# Redesigning an antibody against a Picrophilus torridus tetratricopeptide repeat-containing protein

The target is a tetratricopeptide repeat-containing protein from Picrophilus torridus, or possibly one domain of it: MNMYEILTNFEMSILMGDVDRSYKILDNAKEHYLKRGRDNNVAFIDNIIKFLQSELNAQELENELLQKKYRRLLLDDVSDYEDYIKSLVYYLEYSVSRYNIRYPYFDSKRANDVI

The starting antibody Fv, numbered sequentially along each chain: VH: QVQLQQSGPGLVKPSGTLSLTCAVSGASISGFDFWSWVRQSPGRGLEWIGGIYYDGGAHYSPSLKSRVTMSVDQPKNQFSLHLTSVTAADTAVYYCARLQPSFDYWGQGTLVTVSS VL: DIQLTQSPSSLSVSVGDRVTITCRASQAINPALAWYQQKPGKAPKLLLYAVRILQSGVPSRFSGSGSGTDFTLTISSLQPEDFATYYCQHIQGGVFFGGGTKVEIK

Computed backbone of the complex, before any changes:
């Protein structure tokens, strides 16, 4: 499953207001890319999670995802990357307020708490 | 490459149950795709009925949710629509389609007439 | 519920004409808006998604624009195969279609 397919399914679940499924898609994708050492894919997903945790606002998320290193993740699937990212961020912002979407903070004590 | 093939009866009696099945080829239902039913009538245009995920998680149109259920048969790569207590107002062409978040693949359509 | 109102409901036009079809939402919506072409006896065909992104294989004479409540589909130079009915569609908590715009030969 490539990054475009993951984002398409995530986008669909967010637009339908299926909050639990939206989290499941992000968690599965992050686990998949972590196991394969795909750092840019993981960072892309983490920026979406940070937005859903209110650690980034919409403009900050857009600026992060427009970085050149992320364009390559969708190059073969998206003809206008800037428009794609702006659309994604816009409907995430709209859906968060309408569906009370709030990604739970990661429990670092269970996963990998190295202090 | 993805194809959706519909089957089911085209005539249903009033107060009966409309039942349709959509067989998917070229893609697997076992994923995060959303499999929908849409209907079309001259008086009401296009109307989304609902859709279902591989695990049975479903979303239904508020106007129809009291009368509609959907199911998935993963081994057969099929999903189905059941609409109960039908009236003449339910006479329409019914389509299955994949929603992502636009309808990119459609079934051939099935005219279902509700008549005694 | 979001209501989508298309205008005009029908158009009589000639080959080569510029055609503009509008879709108005009852409240401001996100850019998850798509356009479909439908010919008699056939399922709708996706033309554009996310307001203005062309589906693969769709000619560049089709374009989309808009934001908030007002969205447009434009055909820059109508071709004989473009006589059809056009629908807009939005998704937010459910799926909503416009009433359609029939584009007919003059």
């Amino acid at each position: 499953m490539n990054m475009y397919e993951i984002l398409t399914n995530f986008e669909m679940s967010i637009l339908m207001g299926d909050v639990d499924r939206s989290y499941k898609i992000l968690d599965n994708a992050k686990e998949h890319y972590l196991k394969r050492g795909r750092d840019n894919n993981v960072a892309f997903i983490d920026n979406i999670i940070k937005f859903l945790q209110s650690e980034l606002n919409a403009q900050e998320l857009e600026n992060e995802l427009l970085q050149k290193k992320y364009r390559r993740l969708l190059l073969d699937d998206v003809s206008d990357y800037e428009d794609y990212i702006k659309s994604l961020v816009y409907y995430l912002e709209y859906s968060v307020s309408r569906y009370n979407i709030r990604y739970p903070y990661f429990d670092s004590k269970r996963a990998n708490d190295v202090i | 490459q993805v194809q959706l093939q519909q089957s089911g009866p085209g005539l249903v009696k009033p107060s009966g149950t409309l039942s349709l099945t959509c067989a998917v080829s070229g893609a697997s239902i076992s994923g995060f795709d959303f499999w929908s039913w849409v209907r079309q009538s001259p008086g009401r245009g296009l109307e989304w009925i609902g859709g279902i995920y591989y695990d049975g998680g479903a979303h239904y149109s508020p106007s129809l949710k009291s009368r509609v259920t959907m199911s998935v048969d993963q081994p057969k790569n099929q999903f189905s629509l059941h609409l109960t207590s039908v009236t003449a107002a339910d006479t329409a062409v019914y389509y299955c389609a994949r929603l992502q978040p636009s309808f990119d693949y459609w079934g051939q359509g099935t005219l279902v007439t509700v008549s005694s | 519920d979001i209501q989508l109102t298309q205008s005009p409901s029908s158009l009589s036009v000639s080959v080569g004409d510029r055609v503009t079809i509008t879709c108005r939402a009852s409240q401001a919506i996100n850019p998850a808006l798509a356009w479909y072409q439908q010919k008699p006896g056939k399922a709708p065909k996706l033309l554009l998604y996310a307001v203005r992104i062309l589906q693969s294989g769709v000619p560049s004479r089709f374009s989309g624009s808009g934001s908030g409540t007002d969205f447009t589909l434009t055909i820059s130079s109508l071709q004989p195969e473009d006589f059809a009915t056009y629908y807009c569609q939005h998704i937010q908590g459910g799926v909503f279609f416009g009433g359609g715009t029939k584009v007919e030969i003059k």

Every structure and binding outcome here is a prediction, with no affinity measurement behind it.

## Heavy D to H at position 33, heavy Y to S at position 53

Predicted affinity is far lower. Heavy position 33, in CDR-H1, only grazes target N9 before and after. In CDR-H2, heavy Y53 lies against target R21, whereas serine offers a hydrogen bond instead. That may be poor compensation for a broad ring, though heavy F32 also loses target N9 and I25.

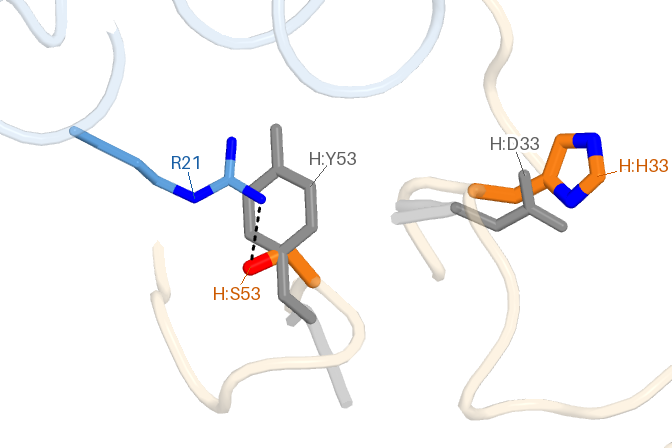
Heavy Y to S at position 53 and D to H at position 33 near target R21, with old side chains (overlaid on the new pose) gray, new ones orange and target residues blue. Here and below, any dashes link polar atoms that lie close in one sampled model; the text goes by what most predictions agree on, which may be fewer bonds.

## Heavy H to K at position 59, Q to L at position 100, P to F at position 101

The calculation disfavors this design. In CDR-H2, heavy K59 bonds to the backbone of target M16 but gives up histidine's hydrogen bond to D18. In CDR-H3, heavy L100 cannot keep glutamine's bond to target N9, while F101 adds T8 to proline's contacts. The pose shifts and light R52 loses its salt bridge to target D83, so added packing seems to cost polar pairings.

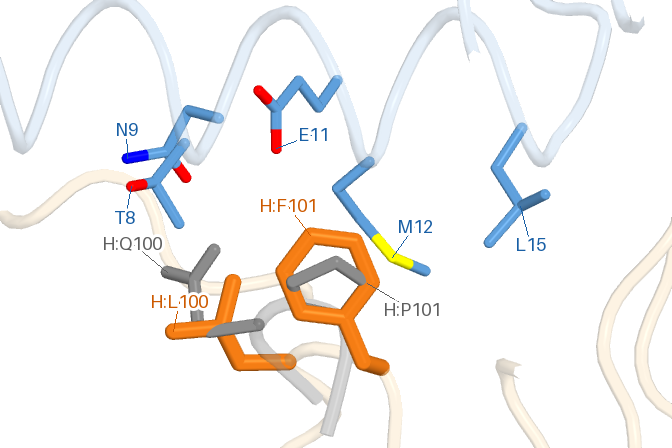
Heavy Q to L at position 100 and P to F at position 101, with target T8, N9, E11, M12 and L15.

## Light N to S at position 30, R to I at position 52, V to H at position 95

This design is predicted to bind more weakly. As the pose moves, light S30 in CDR-L1 leaves target Y90, Y91 and Y94 to hydrogen-bond with E11. Light I52 in CDR-L2 trades the salt bridge with target D83 for contact with V78 and S79. Light H95 finds no steady partner.

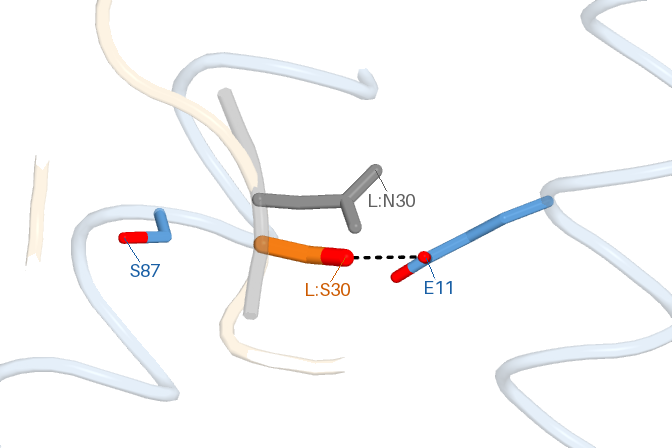
Light N to S at position 30 near target E11 and S87, with the old binder overlaid on the new pose.

## Heavy D to P at position 33, light R to E at position 52

Predicted affinity is about unchanged, and the starting antibody remains the working design. Heavy P33 fits against target T8, N9 and M12, where aspartate hardly reached. Light E52 swaps target D83 for a salt bridge to K86 and a hydrogen bond to Y90. A new partner may be what makes the charge reversal tolerable.

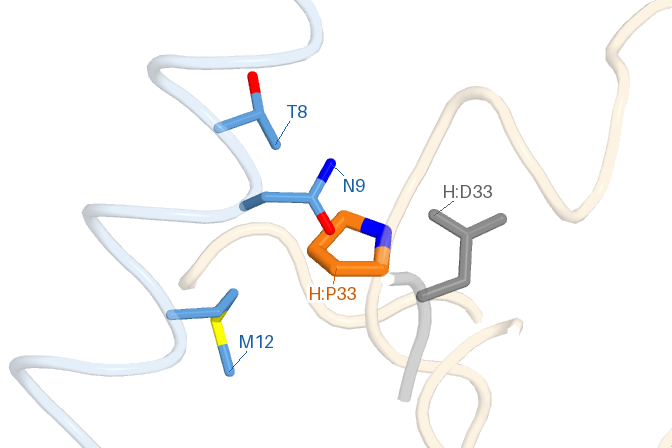
Heavy D to P at position 33, with target T8, N9 and M12.

## Heavy Y to K at position 53, light A to L at position 50

By the model, this design is much less likely to bind. No reliable pose emerges, so there are no new contacts to read. Lysine could repel target R21, tyrosine's former partner, but the extra bulk at light position 50, previously without a steady contact, could also matter.

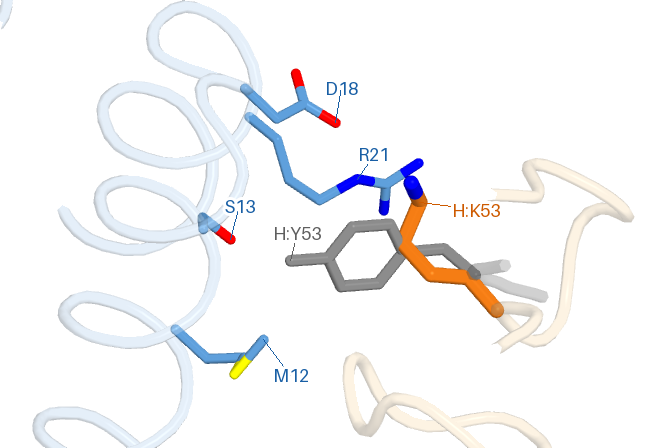
Heavy Y to K at position 53, with target M12, S13, D18 and R21.

## Heavy Q to S at position 100, light N to S at position 30, light I to V at position 91

This combination outperforms in silico and becomes the working design. All three side chains shrink. Heavy S100 loses the bond to target N9, light S30 keeps only Y94 of the three tyrosines, and light V91 in CDR-L3 just brushes M12, L15 and M16. The extra room may let neighbors settle: heavy Y53 now hydrogen-bonds to target D18, and the light A28 backbone to Y94.

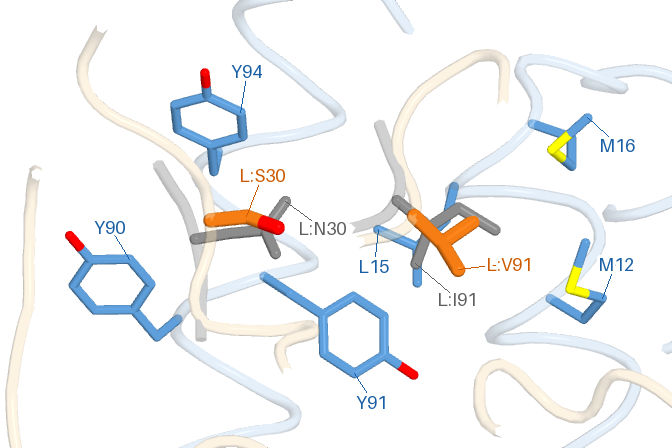
Light N to S at position 30 and I to V at position 91, with target M12, L15, M16, Y90, Y91 and Y94.

## Heavy F to L at position 32, light A to N at position 50

Predicted affinity is lower. Heavy L32 in CDR-H1 keeps target N9 and I25 but exchanges R21 for M1, while light N50 remains marginal. Backbone hydrogen bonds from light A28 to target Y94 and from light L54 to S79 disappear, which may outweigh a new one to N9.

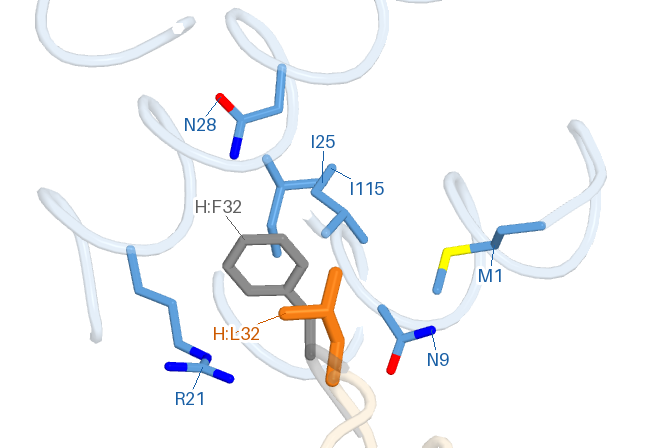
Heavy F to L at position 32, with target M1, N9, R21 and I25.

## Heavy S to R at position 100, light G to L at position 94

The calculation favors this pair, and both replacements join the working design. Serine hardly reached the target, but heavy R100 lies along E5 and T8 and hydrogen-bonds to T8. A long, positive side chain suits this acidic, polar stretch of helix. Light L94 only skims target M16, as glycine did, so arginine is the likelier contributor, though it is not tested alone.

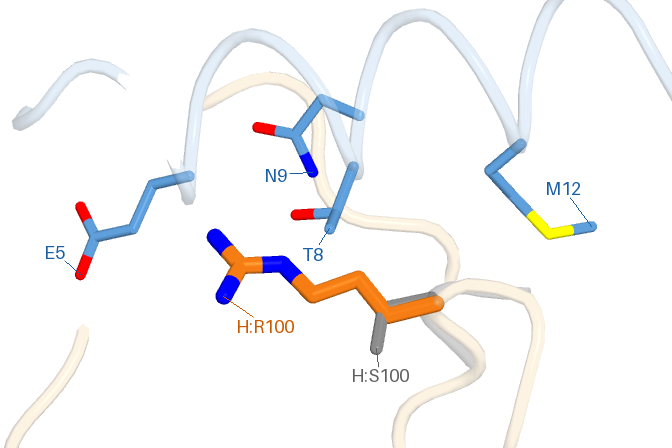
Heavy S to R at position 100, with target E5, T8, N9 and M12.

## Heavy Y to W at position 53, light Q to V at position 92

The design underperforms in silico. Heavy W53 keeps target R21 and reaches M12 and S13, but loses tyrosine's bond to D18. Light V92 in CDR-L3 still meets target Y94 and R98 but cannot hydrogen-bond to S95. Both lost bonds plausibly count.

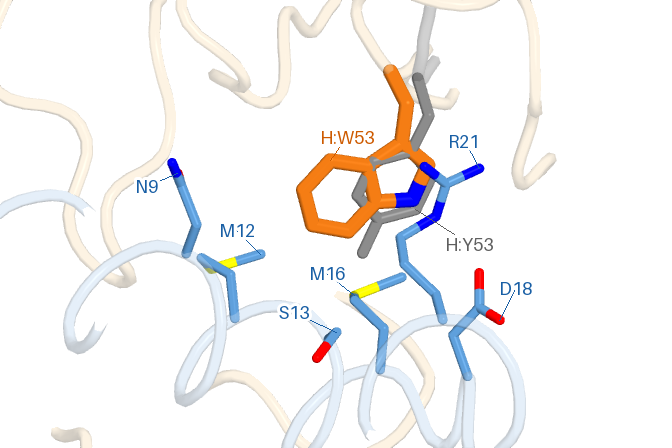
Heavy Y to W at position 53, with target M12, S13, D18 and R21.

## Light Q to M at position 92, G to V at position 93

These replacements are predicted to weaken binding. Light M92 retains target Y94 but loses R98 and the bond to S95. Light V93 keeps the backbone pairing with target L15, yet merely rests against Y99, where glycine's backbone made a hydrogen bond. This loop seems to need its polar contacts.

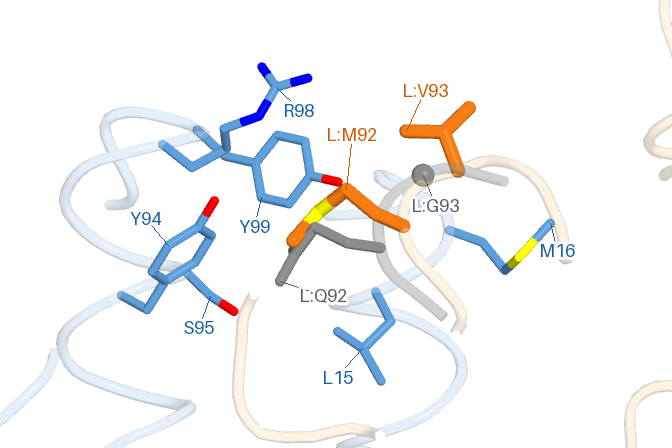
Light Q to M at position 92 and G to V at position 93, with target L15, Y94, S95, R98 and Y99.

## Heavy Y to V at position 53, light S to L at position 30

Predicted affinity drops sharply. Heavy V53 still touches target R21 but loses D18. Light L30 adds target Y91 to serine's contacts with Y90 and Y94, while light I53 comes away from D83 and Y84. More hydrophobic contact at the tyrosines apparently cannot offset the losses.

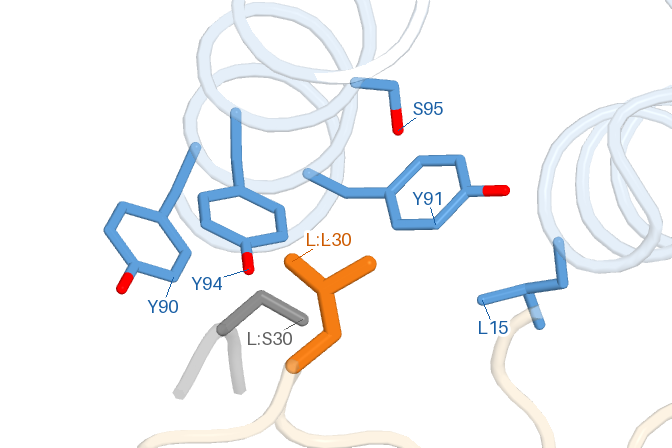
Light S to L at position 30, with target Y90, Y91 and Y94.

## Heavy F to E at position 34, light R to K at position 52

This pair is strongly disfavored by the calculation. Heavy F34 in CDR-H1 covers target M12, whereas glutamate scarcely meets M12 or M16. Light K52 preserves the salt bridge to target D83, with less packing. A charge beside the greasy methionines is the more obvious suspect.

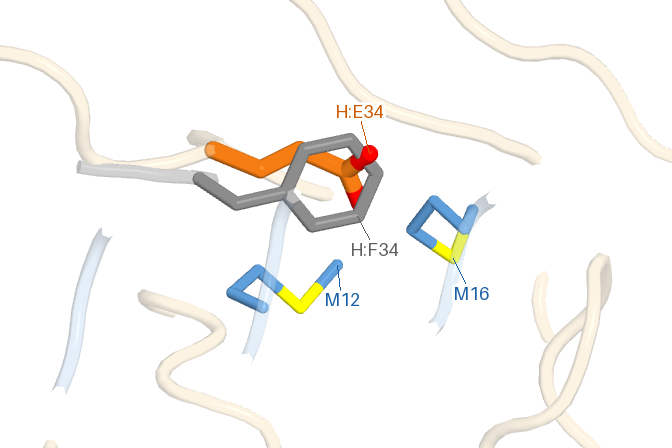
Heavy F to E at position 34, with target M12 and M16.

## Heavy H to Y at position 59, R to L at position 100

The model makes binding much less likely. Heavy Y59 reproduces histidine's contacts with target M16 and D18, although heavy Y53 loses D18. Heavy L100 sits against target T8 and N9 without arginine's hydrogen bond or reach to E5, which may explain much of the decline.

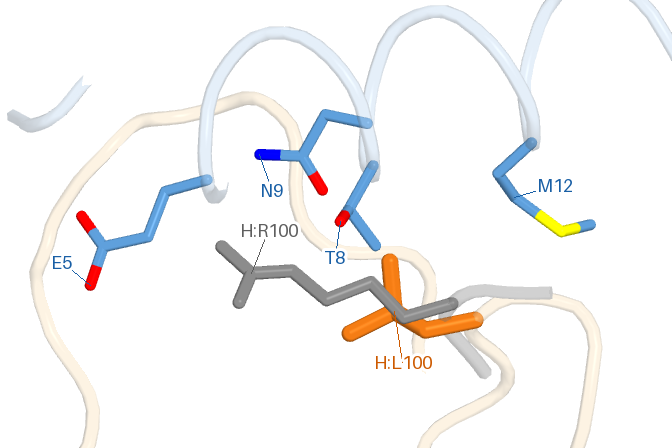
Heavy R to L at position 100, with target E5, T8, N9 and M12.

## Heavy R to I at position 100, light R to Y at position 52

The design is predicted to bind far more weakly. Heavy I100 touches only target T8, and light Y52 stays against D83 without a salt bridge. Each replacement removes a positive charge from beside an acidic target residue, a likely cost in both places.

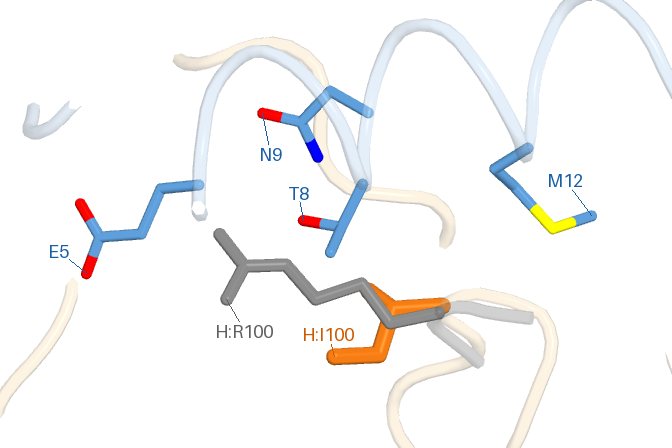
Heavy R to I at position 100, with target E5, T8, N9 and M12.

## Heavy F to D at position 32, H to Y at position 59

The calculation sees little difference, so neither replacement is kept. Heavy D32 holds target N9 and I25 but loses K24, and heavy Y59 again matches histidine's contacts. The ring at heavy position 32 looks dispensable.

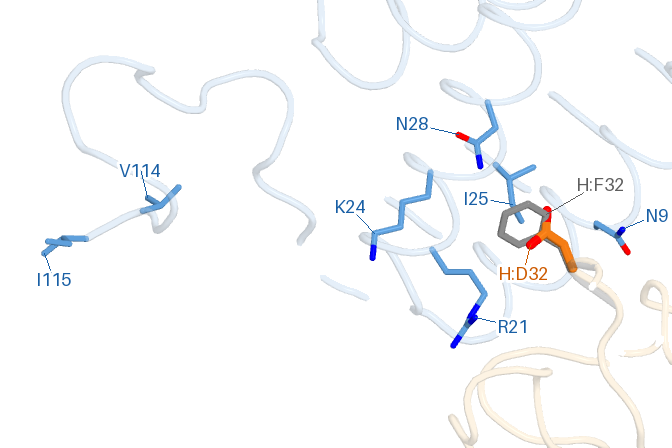
Heavy F to D at position 32, with target N9, K24 and I25.

## Heavy Y to I at position 53, light I to V at position 29

This design underperforms badly in silico. Heavy I53 keeps target R21 but loses D18, and heavy R100 slips from E5. Light position 29 is peripheral with either side chain, again pointing toward the missing tyrosine.

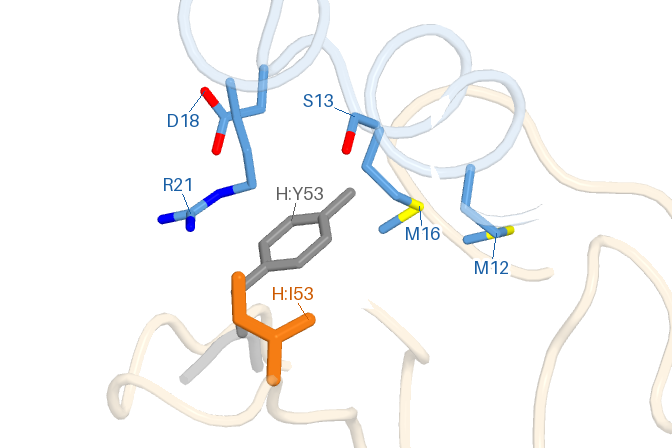
Heavy Y to I at position 53, with target D18 and R21.

## Heavy F to D at position 32, L to G at position 99

Predicted affinity is higher, and both replacements enter the working design. Heavy D32 again keeps target N9 and I25, while G99 in CDR-H3 gives up most of leucine's contact with M12. Heavy R100 now forms a salt bridge with target E5, perhaps because glycine frees the loop. The gain comes despite heavy Y53 losing target D18 and heavy D33 approaching the like-charged E5.

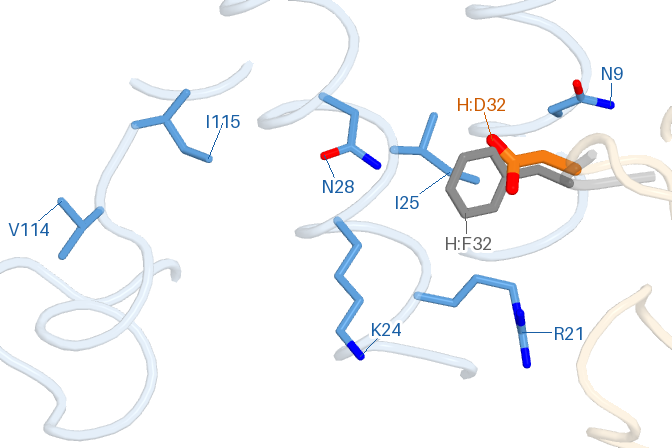
Heavy F to D at position 32, with target N9, R21, K24 and I25.

## Heavy H to W at position 59, light A to F at position 32

By the model, binding becomes less likely. Heavy W59 keeps target M16 but loses D18. Light A32 in CDR-L1 nestles against target L15 and Y91, whereas phenylalanine meets T8 and Y84 in a shifted pose. The larger rings may not fit the original arrangement.

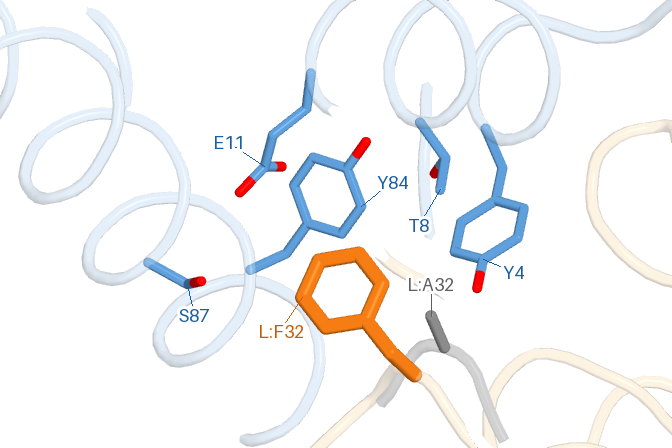
Light A to F at position 32 near target T8 and Y84, with the old binder overlaid on the new pose.

## The final design and what the target wants

The best design carries heavy D32, G99 and R100 with light S30, V91 and L94. It is predicted to bind far more tightly than the start, with a confidently modelled interface.

Its sequence: VH: QVQLQQSGPGLVKPSGTLSLTCAVSGASISGDDFWSWVRQSPGRGLEWIGGIYYDGGAHYSPSLKSRVTMSVDQPKNQFSLHLTSVTAADTAVYYCARGRPSFDYWGQGTLVTVSS VL: DIQLTQSPSSLSVSVGDRVTITCRASQAISPALAWYQQKPGKAPKLLLYAVRILQSGVPSRFSGSGSGTDFTLTISSLQPEDFATYYCQHVQGLVFFGGGTKVEIK

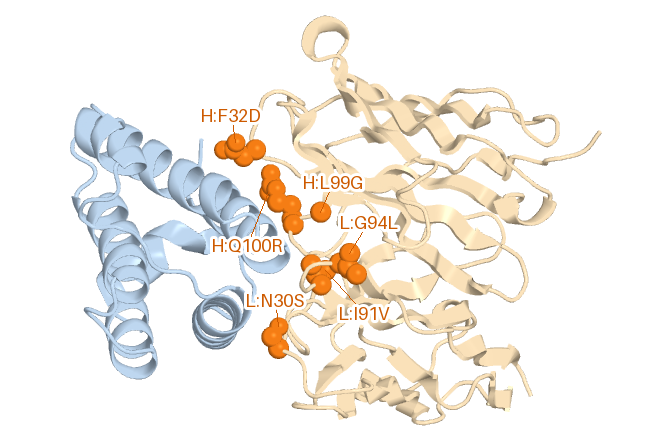
The final complex, with the target pale blue, the binder pale orange and side chains that differ from the start as orange spheres.

The predictions favor nonpolar cover for target M12, L15 and M16, supplied by heavy F34, W48 and P101 and light A32. Around it they favor matched polar partners: heavy R100 for target E5 and T8, heavy H59 or tyrosine for D18, heavy D55 for R21, and light R52 for D83. Light Q92 and G93 provide hydrogen bonds around target L15 and Y99.

Heavy Y53 against target R21 looks worth keeping, since every design replacing it fares worse in the calculation. Small side chains appear to suit heavy position 99 and light positions 30, 32 and 91.

The predictions discourage a charge at heavy position 34, aliphatic side chains at heavy position 100, and bulk that displaces hydrogen bonds. Because replacements always come in groups, these single-position preferences remain inferences.